The target was the Stress responsive A/B Barrel Domain from Streptosporangiales.

Target sequence: MLRHIIMLRWTPEATEDQKKAAEAGFRALPGAIAQIRGLACGPDLGLSTGAHDFAAVLDFDGADDWRVYQGHPAHRALVDGLIRPILDERASVQFDV

Starting nanobody, numbered sequentially along the chain: QWQLVESGGGLVQAGGSLRLSCTASGFTFSDYVMGWYRQTAGNEREWVAAITTSGVALYADSVKGRFTISRDNAKNTVYLQMNSLKPEDTAVYYCAAYPETPGGFLRGPRYWGQGTPVTVSS

Predicted complex (target, then binder):
């Protein structure tokens, strides 16, 4: 099982409606992209300073399915339409679980 | 017993418009992400657009700016307004429903409609 973790920092200008739309977009992906085996995501709880603002954890059967996800039109729609307009920083990692 | 019924397909000239409708019954429509897919002969169904429970719309690049998805929860209906149609848009269009962030392993939509054919002639 491949686990893909994304951490996002929003721009200061990002609105609450924009942040909620990005979250809703992530939660819609598993129905559109059959290769997604699991999803957990949400905004940072504010427990520590310096944390990113949002995280998503996505699980795949392997790297081939992760590549299908990366190229999928629904993923591109989320990134280009909902994330990139309010994105300051992005970090990610993929590892075996 | 769940049901999704598409309507509004047909024959149209390139550059024209069609509005597809899909009416749902047998499940709580407002709890589901609604989507449109299309399929040409010999190919897999391709994702076209989705609208979340909160009304956030997502579009494939091939239709963005030409198609608009919307929903009316009071009528249990999702719409696809298709403008500036091209011959490449010719397909059978399917309505689909899936829960937002479903628990466990979900592989694609939970419910499918029967499909409505759209033909765009040049």
């Amino acid at each position: 099982m491949l686990r893909h973790i994304i951490m996002l920092r929003w721009t200061p200008e990002a609105t609450e409606d924009q942040k909620k739309a990005a979250e809703a977009g992530f939660r819609a992906l598993p129905g559109a992209i059959a290769q997604i085996r699991g999803l957990a995501c949400g905004p940072d709880l504010g427990l520590s300073t310096g944390a990113h603002d949002f995280a998503a954890v996505l699980d795949f059967d392997g790297a081939d399915d992760w590549r299908v996800y990366q190229g999928h039109p629904a993923h591109r729609a989320l990134v280009d339409g909902l994330i990139r307009p309010i994105l300051d920083e992005r970090a990610s990692v993929q590892f075996d679980v | 017993q769940w049901q999704l019924v598409e309507s509004g397909g047909g024959l149209v000239q390139a550059g024209g418009s069609l509005r597809l409708s899909c009416t749902a019954s047998g499940f709580t429509f407002s709890d589901y992400v609604m989507g449109w897919y299309r399929q040409t002969a010999g190919n897999e169904r391709e994702w076209v657009a989705a609208i979340t429970t909160s009304g956030v719309a997502l579009y494939a690049d091939s239709v963005k700016g030409r198609f608009t998805i919307s929903r009316d929860n009071a009528k249990n209906t999702v719409y696809l307004q298709m403008n500036s149609l091209k011959p490449e848009d010719t397909a059978v269009y399917y309505c689909a429903a899936y829960p937002e962030t479903p628990g466990g392993f979900l592989r694609g939509p939970r419910y499918w409609g029967q499909g409505t054919p759209v033909t765009v002639s040049s």

All structures and outcomes here come from predictions, not from measurements.

Trial 1 made the mutation G104W in the binder's CDR3 loop, where Gly104 had no lasting contact with the target. Computed binding went down sharply, and the variant could not be placed reliably. The loop may have lacked room for tryptophan or needed glycine's flexibility. The starting nanobody remained the working design.

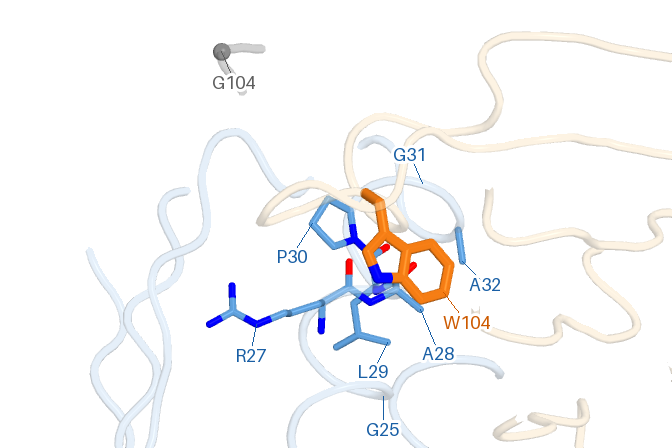
G104W near target residues Arg27 to Ala32, with the old side chain in gray, the new one in orange and the target in blue. Throughout, dashed lines are the polar contacts of just the one model drawn; a bond that most other predictions lack is treated as absent in the text.

Trial 2 tried L106R, replacing a CDR3 leucine that only grazed the target's Pro30 and Ile36. Computed binding held about level, and the mutation was not kept. Arginine still brushed Pro30, while the binder's Val56 gained contact with target Ala24. Neither side chain seemed to contribute much in this version of the loop.

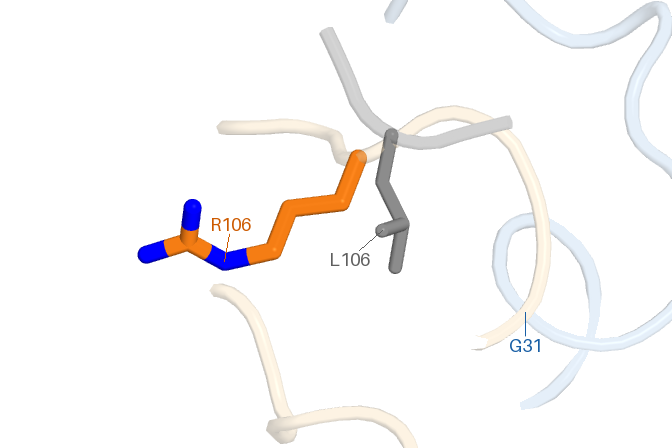
L106R beside the target's Gly31.

In trial 3, P102S changed a CDR3 proline that had no regular partner on the target. Computed binding was essentially unchanged, so proline stayed. The binder's Ser102 and Gly103 formed backbone hydrogen bonds with target Ala40 and Leu39, respectively, but the salt bridge from binder Asp61 to target Arg76 disappeared. The gains and the loss may have cancelled.

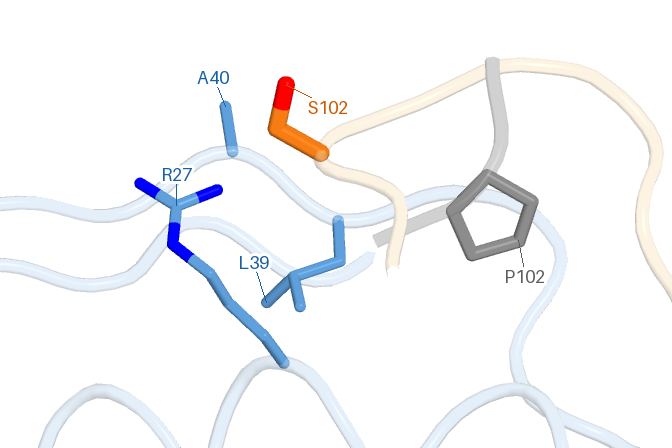
P102S with the target's Arg27, Leu39 and Ala40.

Trial 4 introduced Y98L. This CDR3 tyrosine lay against the target's Ala28 and Gly31 and hydrogen-bonded to the Ala28 backbone. Computed binding fell steeply, leaving no dependable pose, and the mutation was dropped. Small residues leave a helix surface open, which probably suited a flat ring better than a branched leucine.

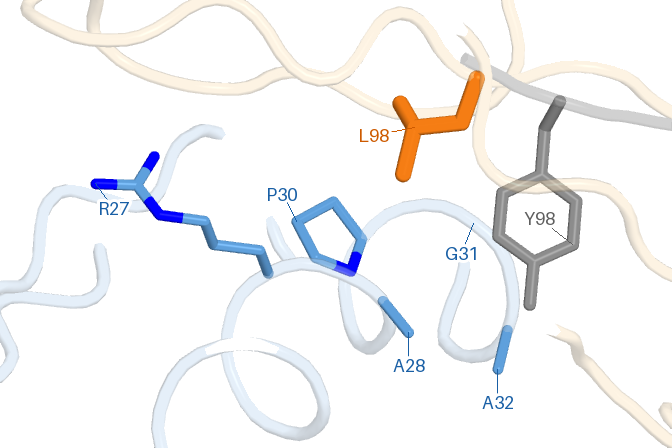
Y98L with the target's Ala28, Pro30 and Gly31.

Trial 5 tested T101I at a CDR3 threonine in light contact with target Arg27 and Leu39. Computed binding went far down, and threonine was retained. No convincing complex emerged. Such faint contacts did not explain the loss, though the hydroxyl may have helped shape the loop.

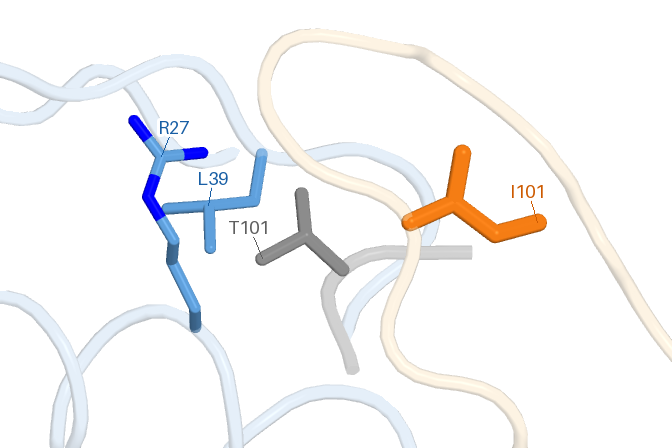
T101I near the target's Arg27 and Leu39.

Trial 6 made R107V in CDR3. The arginine formed a salt bridge with the target's Asp61, but also rested against the target's Arg37, another positive charge. Computed binding went up, and this became the working design. Val107 nestled against target Pro30, Arg37 and Gly38. The binder's Phe105 gained packing and a backbone hydrogen bond with target Leu39, and its Tyr37 bonded to the backbone of target Ala32. Removing the repulsion probably let the loop settle closer, outweighing the lost salt bridge.

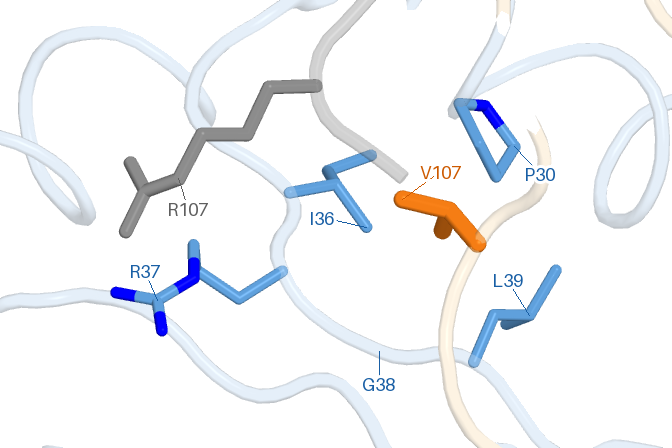
R107V among the target's Pro30 and Ile36 to Leu39.

Trial 7 applied Y98K to the new working design, in which the tyrosine covered target Pro30 and Gly31. The result was a large drop in computed binding, with no trustworthy pose, so tyrosine stayed. A flexible, charged lysine was probably a poor substitute for a ring on this uncharged patch.

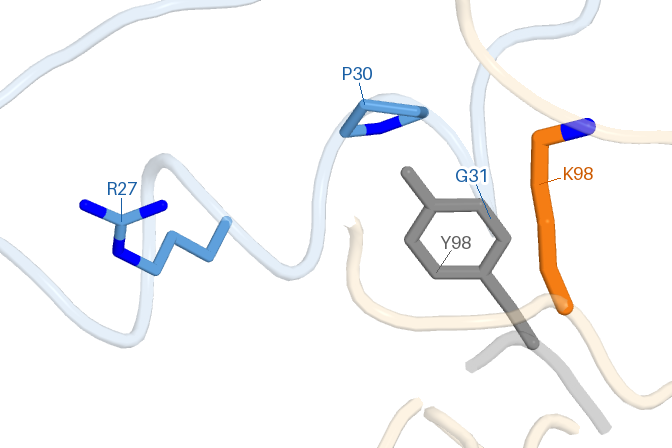
Y98K with the target's Arg27, Pro30 and Gly31.

In trial 8, P99R replaced a CDR3 proline that made no persistent target contact. Computed binding rose, and the mutation joined R107V in the working design. Arg99 had no steady partner either, so the contacts left the gain unexplained. Proline restricts the backbone, and replacing it may have let the loop adopt a more suitable shape.

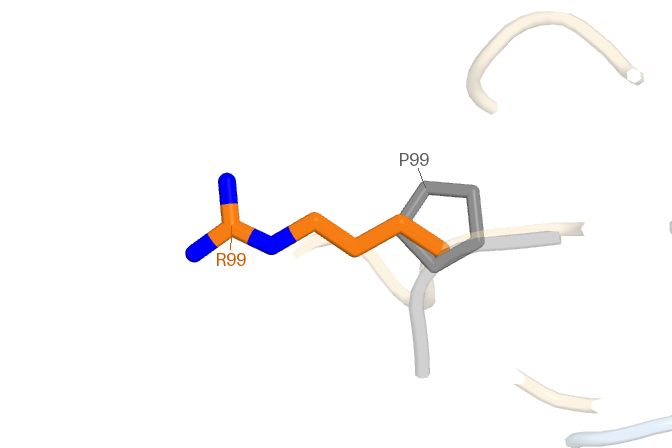
P99R, with no target residue near enough to be drawn.

Trial 9 combined Y98K and L106R. The binder's Tyr98 sat on target Pro30 and Gly31, while its Leu106 just reached target Arg37. Computed binding went down heavily, and the pair was discarded. Lys98 kept the tyrosine's partners, and Arg106 skimmed target Met1, Arg37, Gly38 and Asp59. This trial alone could not assign the loss to either mutation.

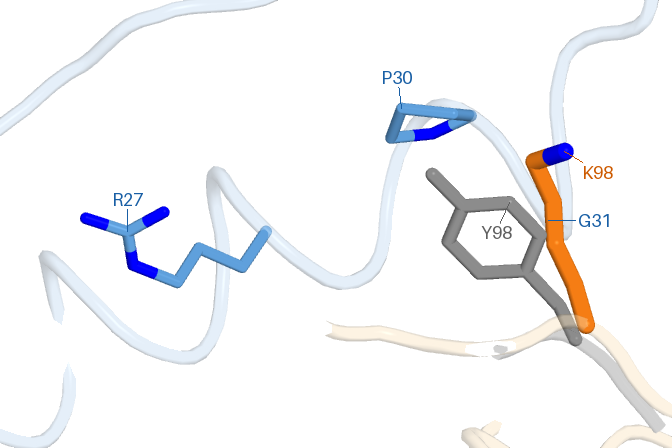
Y98K, one of the paired mutations, near target Arg27, Pro30 and Gly31.

Trial 10 took L106R alone, again replacing the leucine at the edge of target Arg37. Computed binding dropped far below that of the working design, and no reliable pose was found. The same mutation had been neutral in trial 2. Perhaps the loop, now carrying Val107 and Arg99, held the added positive charge nearer to Arg37.

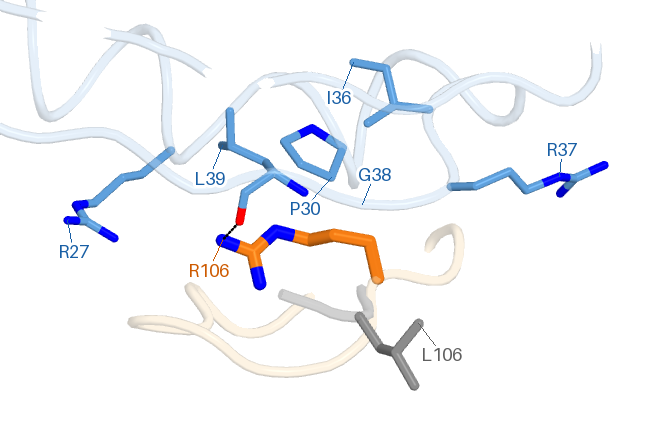
L106R with the target's Pro30 and Ile36 to Leu39.

Trial 11 tested the other half of the pair, Y98K, removing the ring from target Pro30 and Gly31. Computed binding plunged, and the binder's placement became uncertain. Each mutation from trial 9 was therefore damaging by itself, and neither was kept. The loss with leucine at position 98 suggested that the missing tyrosine mattered, beyond any cost of lysine's charge.

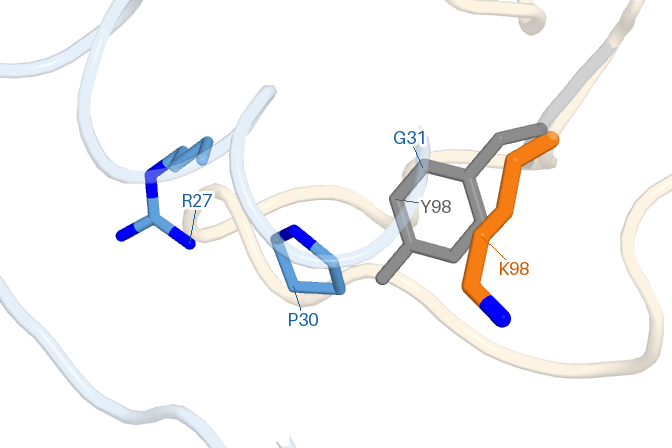
Y98K alone, beside target Arg27, Pro30 and Gly31.

Trial 12 made V56I in CDR2, where valine touched the target's Ala21 and Leu82. Computed binding barely moved, and valine stayed. Isoleucine met the same residues, suggesting that this hydrophobic patch had room for an extra carbon but little use for it.

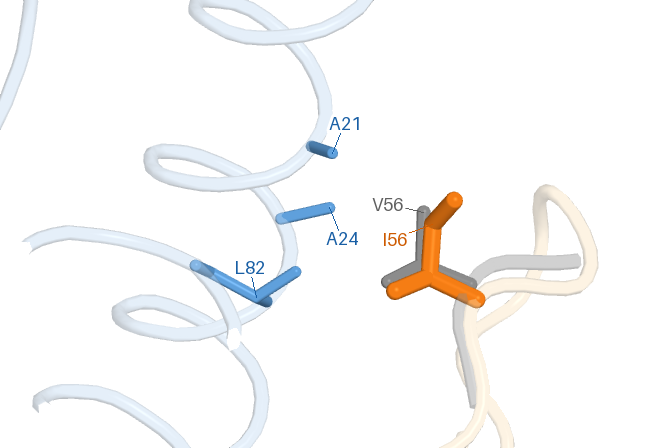
V56I with the target's Ala21, Ala24 and Leu82.

Trial 13 paired T52N with L58T in CDR2. Thr52 had rested on target Ala24, and Leu58 on target Ala77 and Leu82. Computed binding went down a long way, with no credible pose, and both mutations were set aside. More polar side chains probably suited these nonpolar helix surfaces poorly, although their separate effects remained unknown.

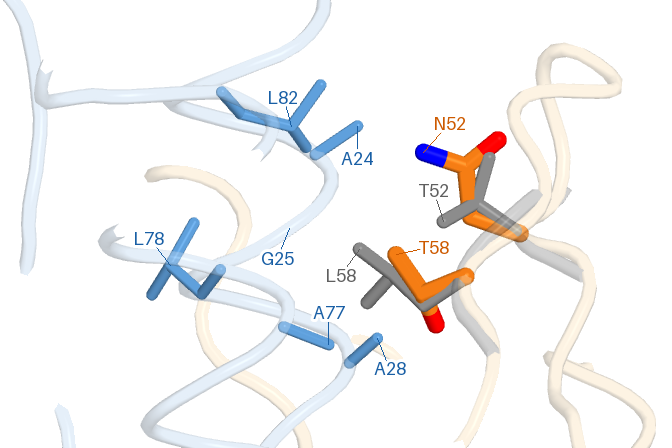
T52N and L58T near the target's Ala24, Ala77 and Leu82.

In trial 14, R110F replaced a CDR3 arginine that leaned on target Gly31 and hydrogen-bonded to its backbone. A steep fall in computed binding followed, and arginine was retained. The variant had no well-defined pose. Phenylalanine could not supply the side-chain hydrogen bond, but its rigid ring may also simply have fitted badly.

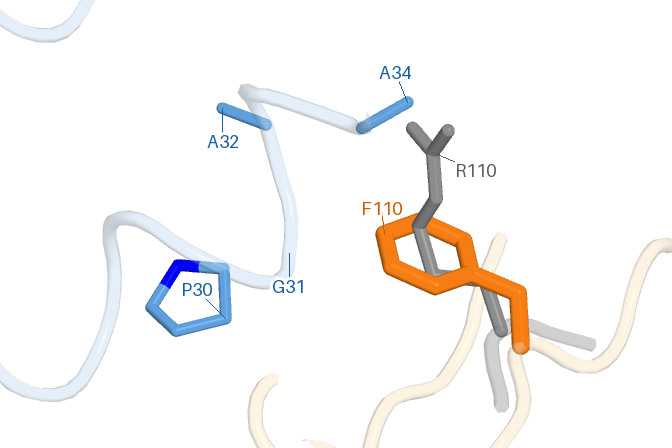
R110F with the target's Pro30, Gly31, Ala32 and Ala34.

Trial 15 introduced F105G. This CDR3 phenylalanine spread across target Gly38, Leu39, Ala40, Val57 and Asp59, and shared a backbone hydrogen bond with Leu39. Computed binding went down sharply, leaving the working design unchanged. The binder shifted, and Gly105 merely brushed target Arg37. The binder's Gly104 took over the Leu39 bond, its Tyr98 moved from target Pro30 to Ala28, and its Val107 lost target Ile36 and Arg37. In this setting, the ring apparently helped keep the loop aligned.

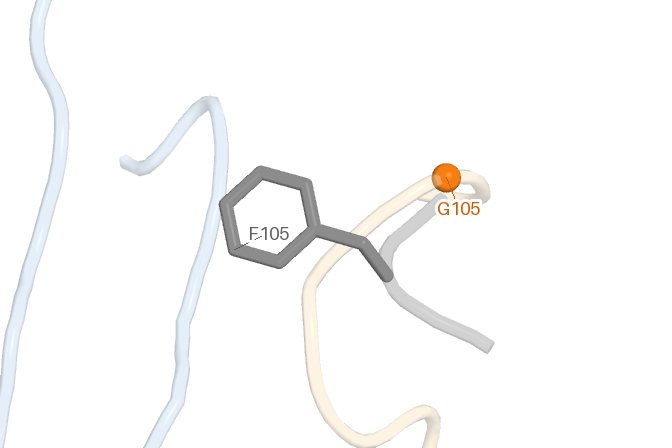
F105G, with no target residue close enough to be shown.

Trial 16 tried V107F, where valine fitted against target Pro30, Ile36, Arg37 and Gly38. Computed binding fell by a wide margin, so valine stayed. Phenylalanine reached the same residues, so lost partners were not the explanation. The larger ring may have crowded a site better suited to a compact side chain.

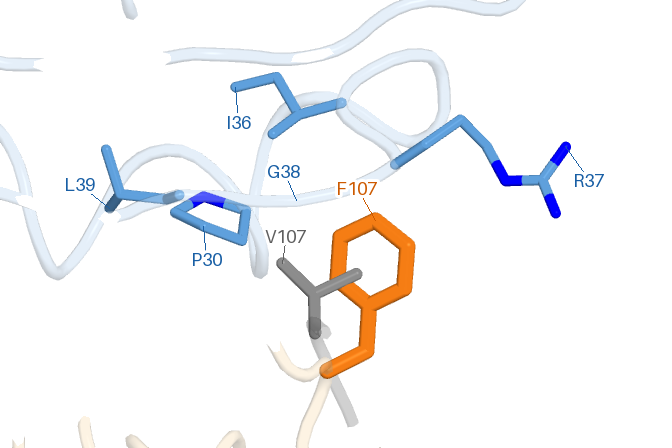
V107F among the target's Pro30 and Ile36 to Leu39.

Trial 17 combined T52S and F105G. The binder's Thr52 touched target Ala24, while Phe105 covered the strand surface around target Leu39 and bonded to its backbone. Computed binding went up, and both mutations entered the working design. Ser52 still met Ala24, and Gly105 kept the Leu39 hydrogen bond without the ring's packing. Only T52S distinguished this variant from that of trial 15, so the effect of glycine may have depended on a smaller residue at 52 letting the binder seat differently. The contacts did not show how, and T52S was never tested alone.

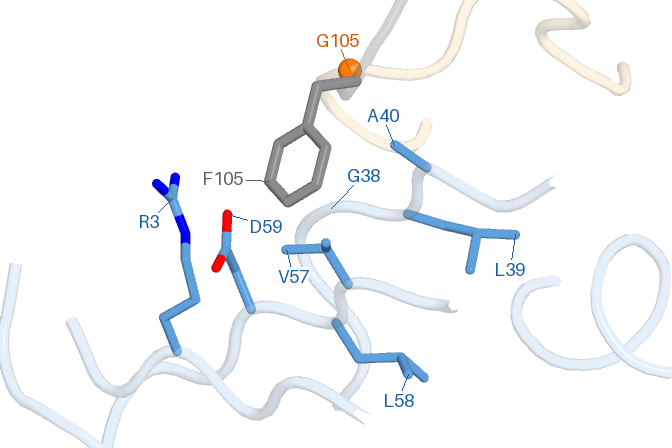
F105G, made together with T52S, near target Gly38, Leu39, Ala40, Val57 and Asp59.

Trial 18 made V56Y and P102Y. The binder's Val56 now contacted target Ala21 and Ala24, and the backbone of Pro102 hydrogen-bonded to target Arg27. Computed binding dropped greatly, and neither mutation was kept. Tyr56 additionally reached target Lys20, Tyr102 lay against Arg27, and binder Glu100 gained a salt bridge to that arginine. Binder Leu58 also picked up target Gly25, but Ser52 lost Ala24 and the hydrogen bond at 102 disappeared. Either ring could have disturbed the fit despite the added contacts.

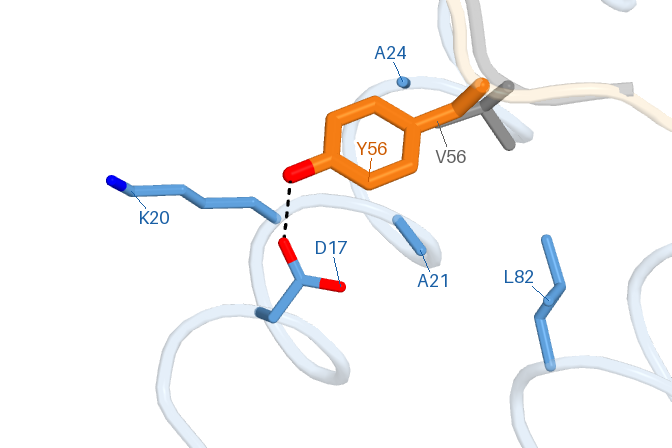
V56Y with the target's Lys20, Ala21, Ala24 and Leu82.

Trial 19 paired Y59W with R110L. Tyr59 in CDR2 scarcely reached target Ala77, while Arg110 contacted target Gly31 and Ala34 and bonded to the Gly31 backbone. Computed binding stayed about the same, and the working design stood. Trp59 remained marginal, Leu110 kept only the packing on Gly31, and binder Trp47 lost Ala77. Unless tryptophan compensated, the hydrogen bond at 110 was dispensable, making shape the likelier problem in trial 14.

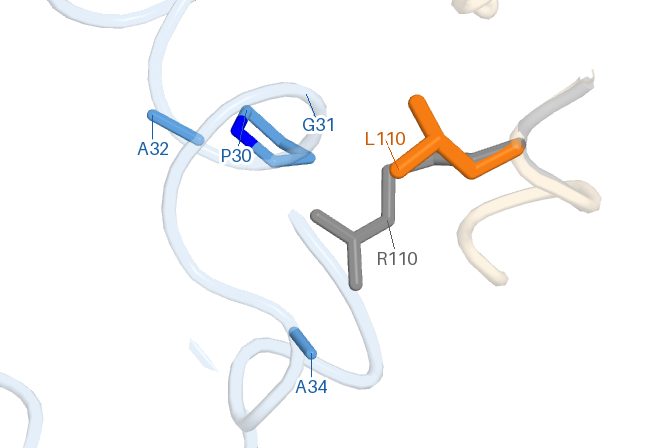
R110L with the target's Pro30, Gly31, Ala32 and Ala34.

The best design overall came from trial 17 and carried T52S, P99R, F105G and R107V. Its computed binding was far above that of the starting nanobody, and its interface was predicted with confidence.

Final sequence: QWQLVESGGGLVQAGGSLRLSCTASGFTFSDYVMGWYRQTAGNEREWVAAISTSGVALYADSVKGRFTISRDNAKNTVYLQMNSLKPEDTAVYYCAAYRETPGGGLVGPRYWGQGTPVTVSS

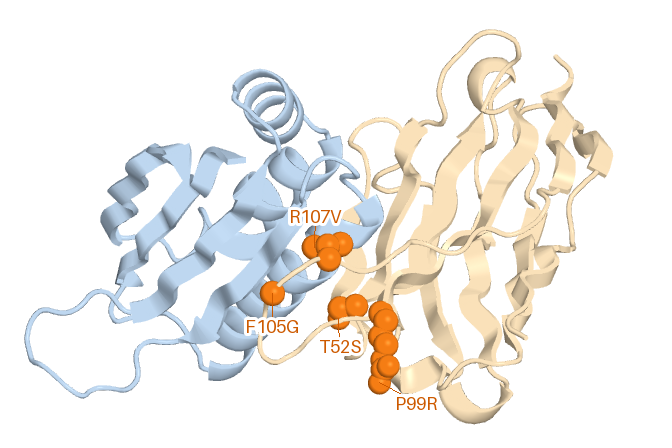
The whole final complex, with the target in pale blue, the binder in pale orange and the mutated side chains as orange spheres.

The predictions favored a binder that lay closely over the target's alanine-rich helices. Tyrosine at binder position 98 covered target Pro30 and Gly31, and neither leucine nor lysine could replace it. The binder's Tyr37 and Arg110 bonded to the Gly31 backbone, while its Val33, Trp47, Val56 and Leu58 supplied hydrophobic packing and its Asp61 paired with target Arg76. Of these, positions 33, 37, 47 and 61 were never varied. Valine or isoleucine suited position 56, and a small serine or threonine suited 52.

Along the target's strand from Arg37 to Ala40, the predictions favored backbone hydrogen bonds from binder positions 105 and 107, with a compact, uncharged valine at 107. They also preferred arginine to proline at 99, and accepted glycine at 105 only alongside Ser52. The changes to avoid for predicted binding were positive charge close to target Arg37, large rings at binder positions 104, 107 and 110, isoleucine at 101, and the pairs T52N with L58T and V56Y with P102Y.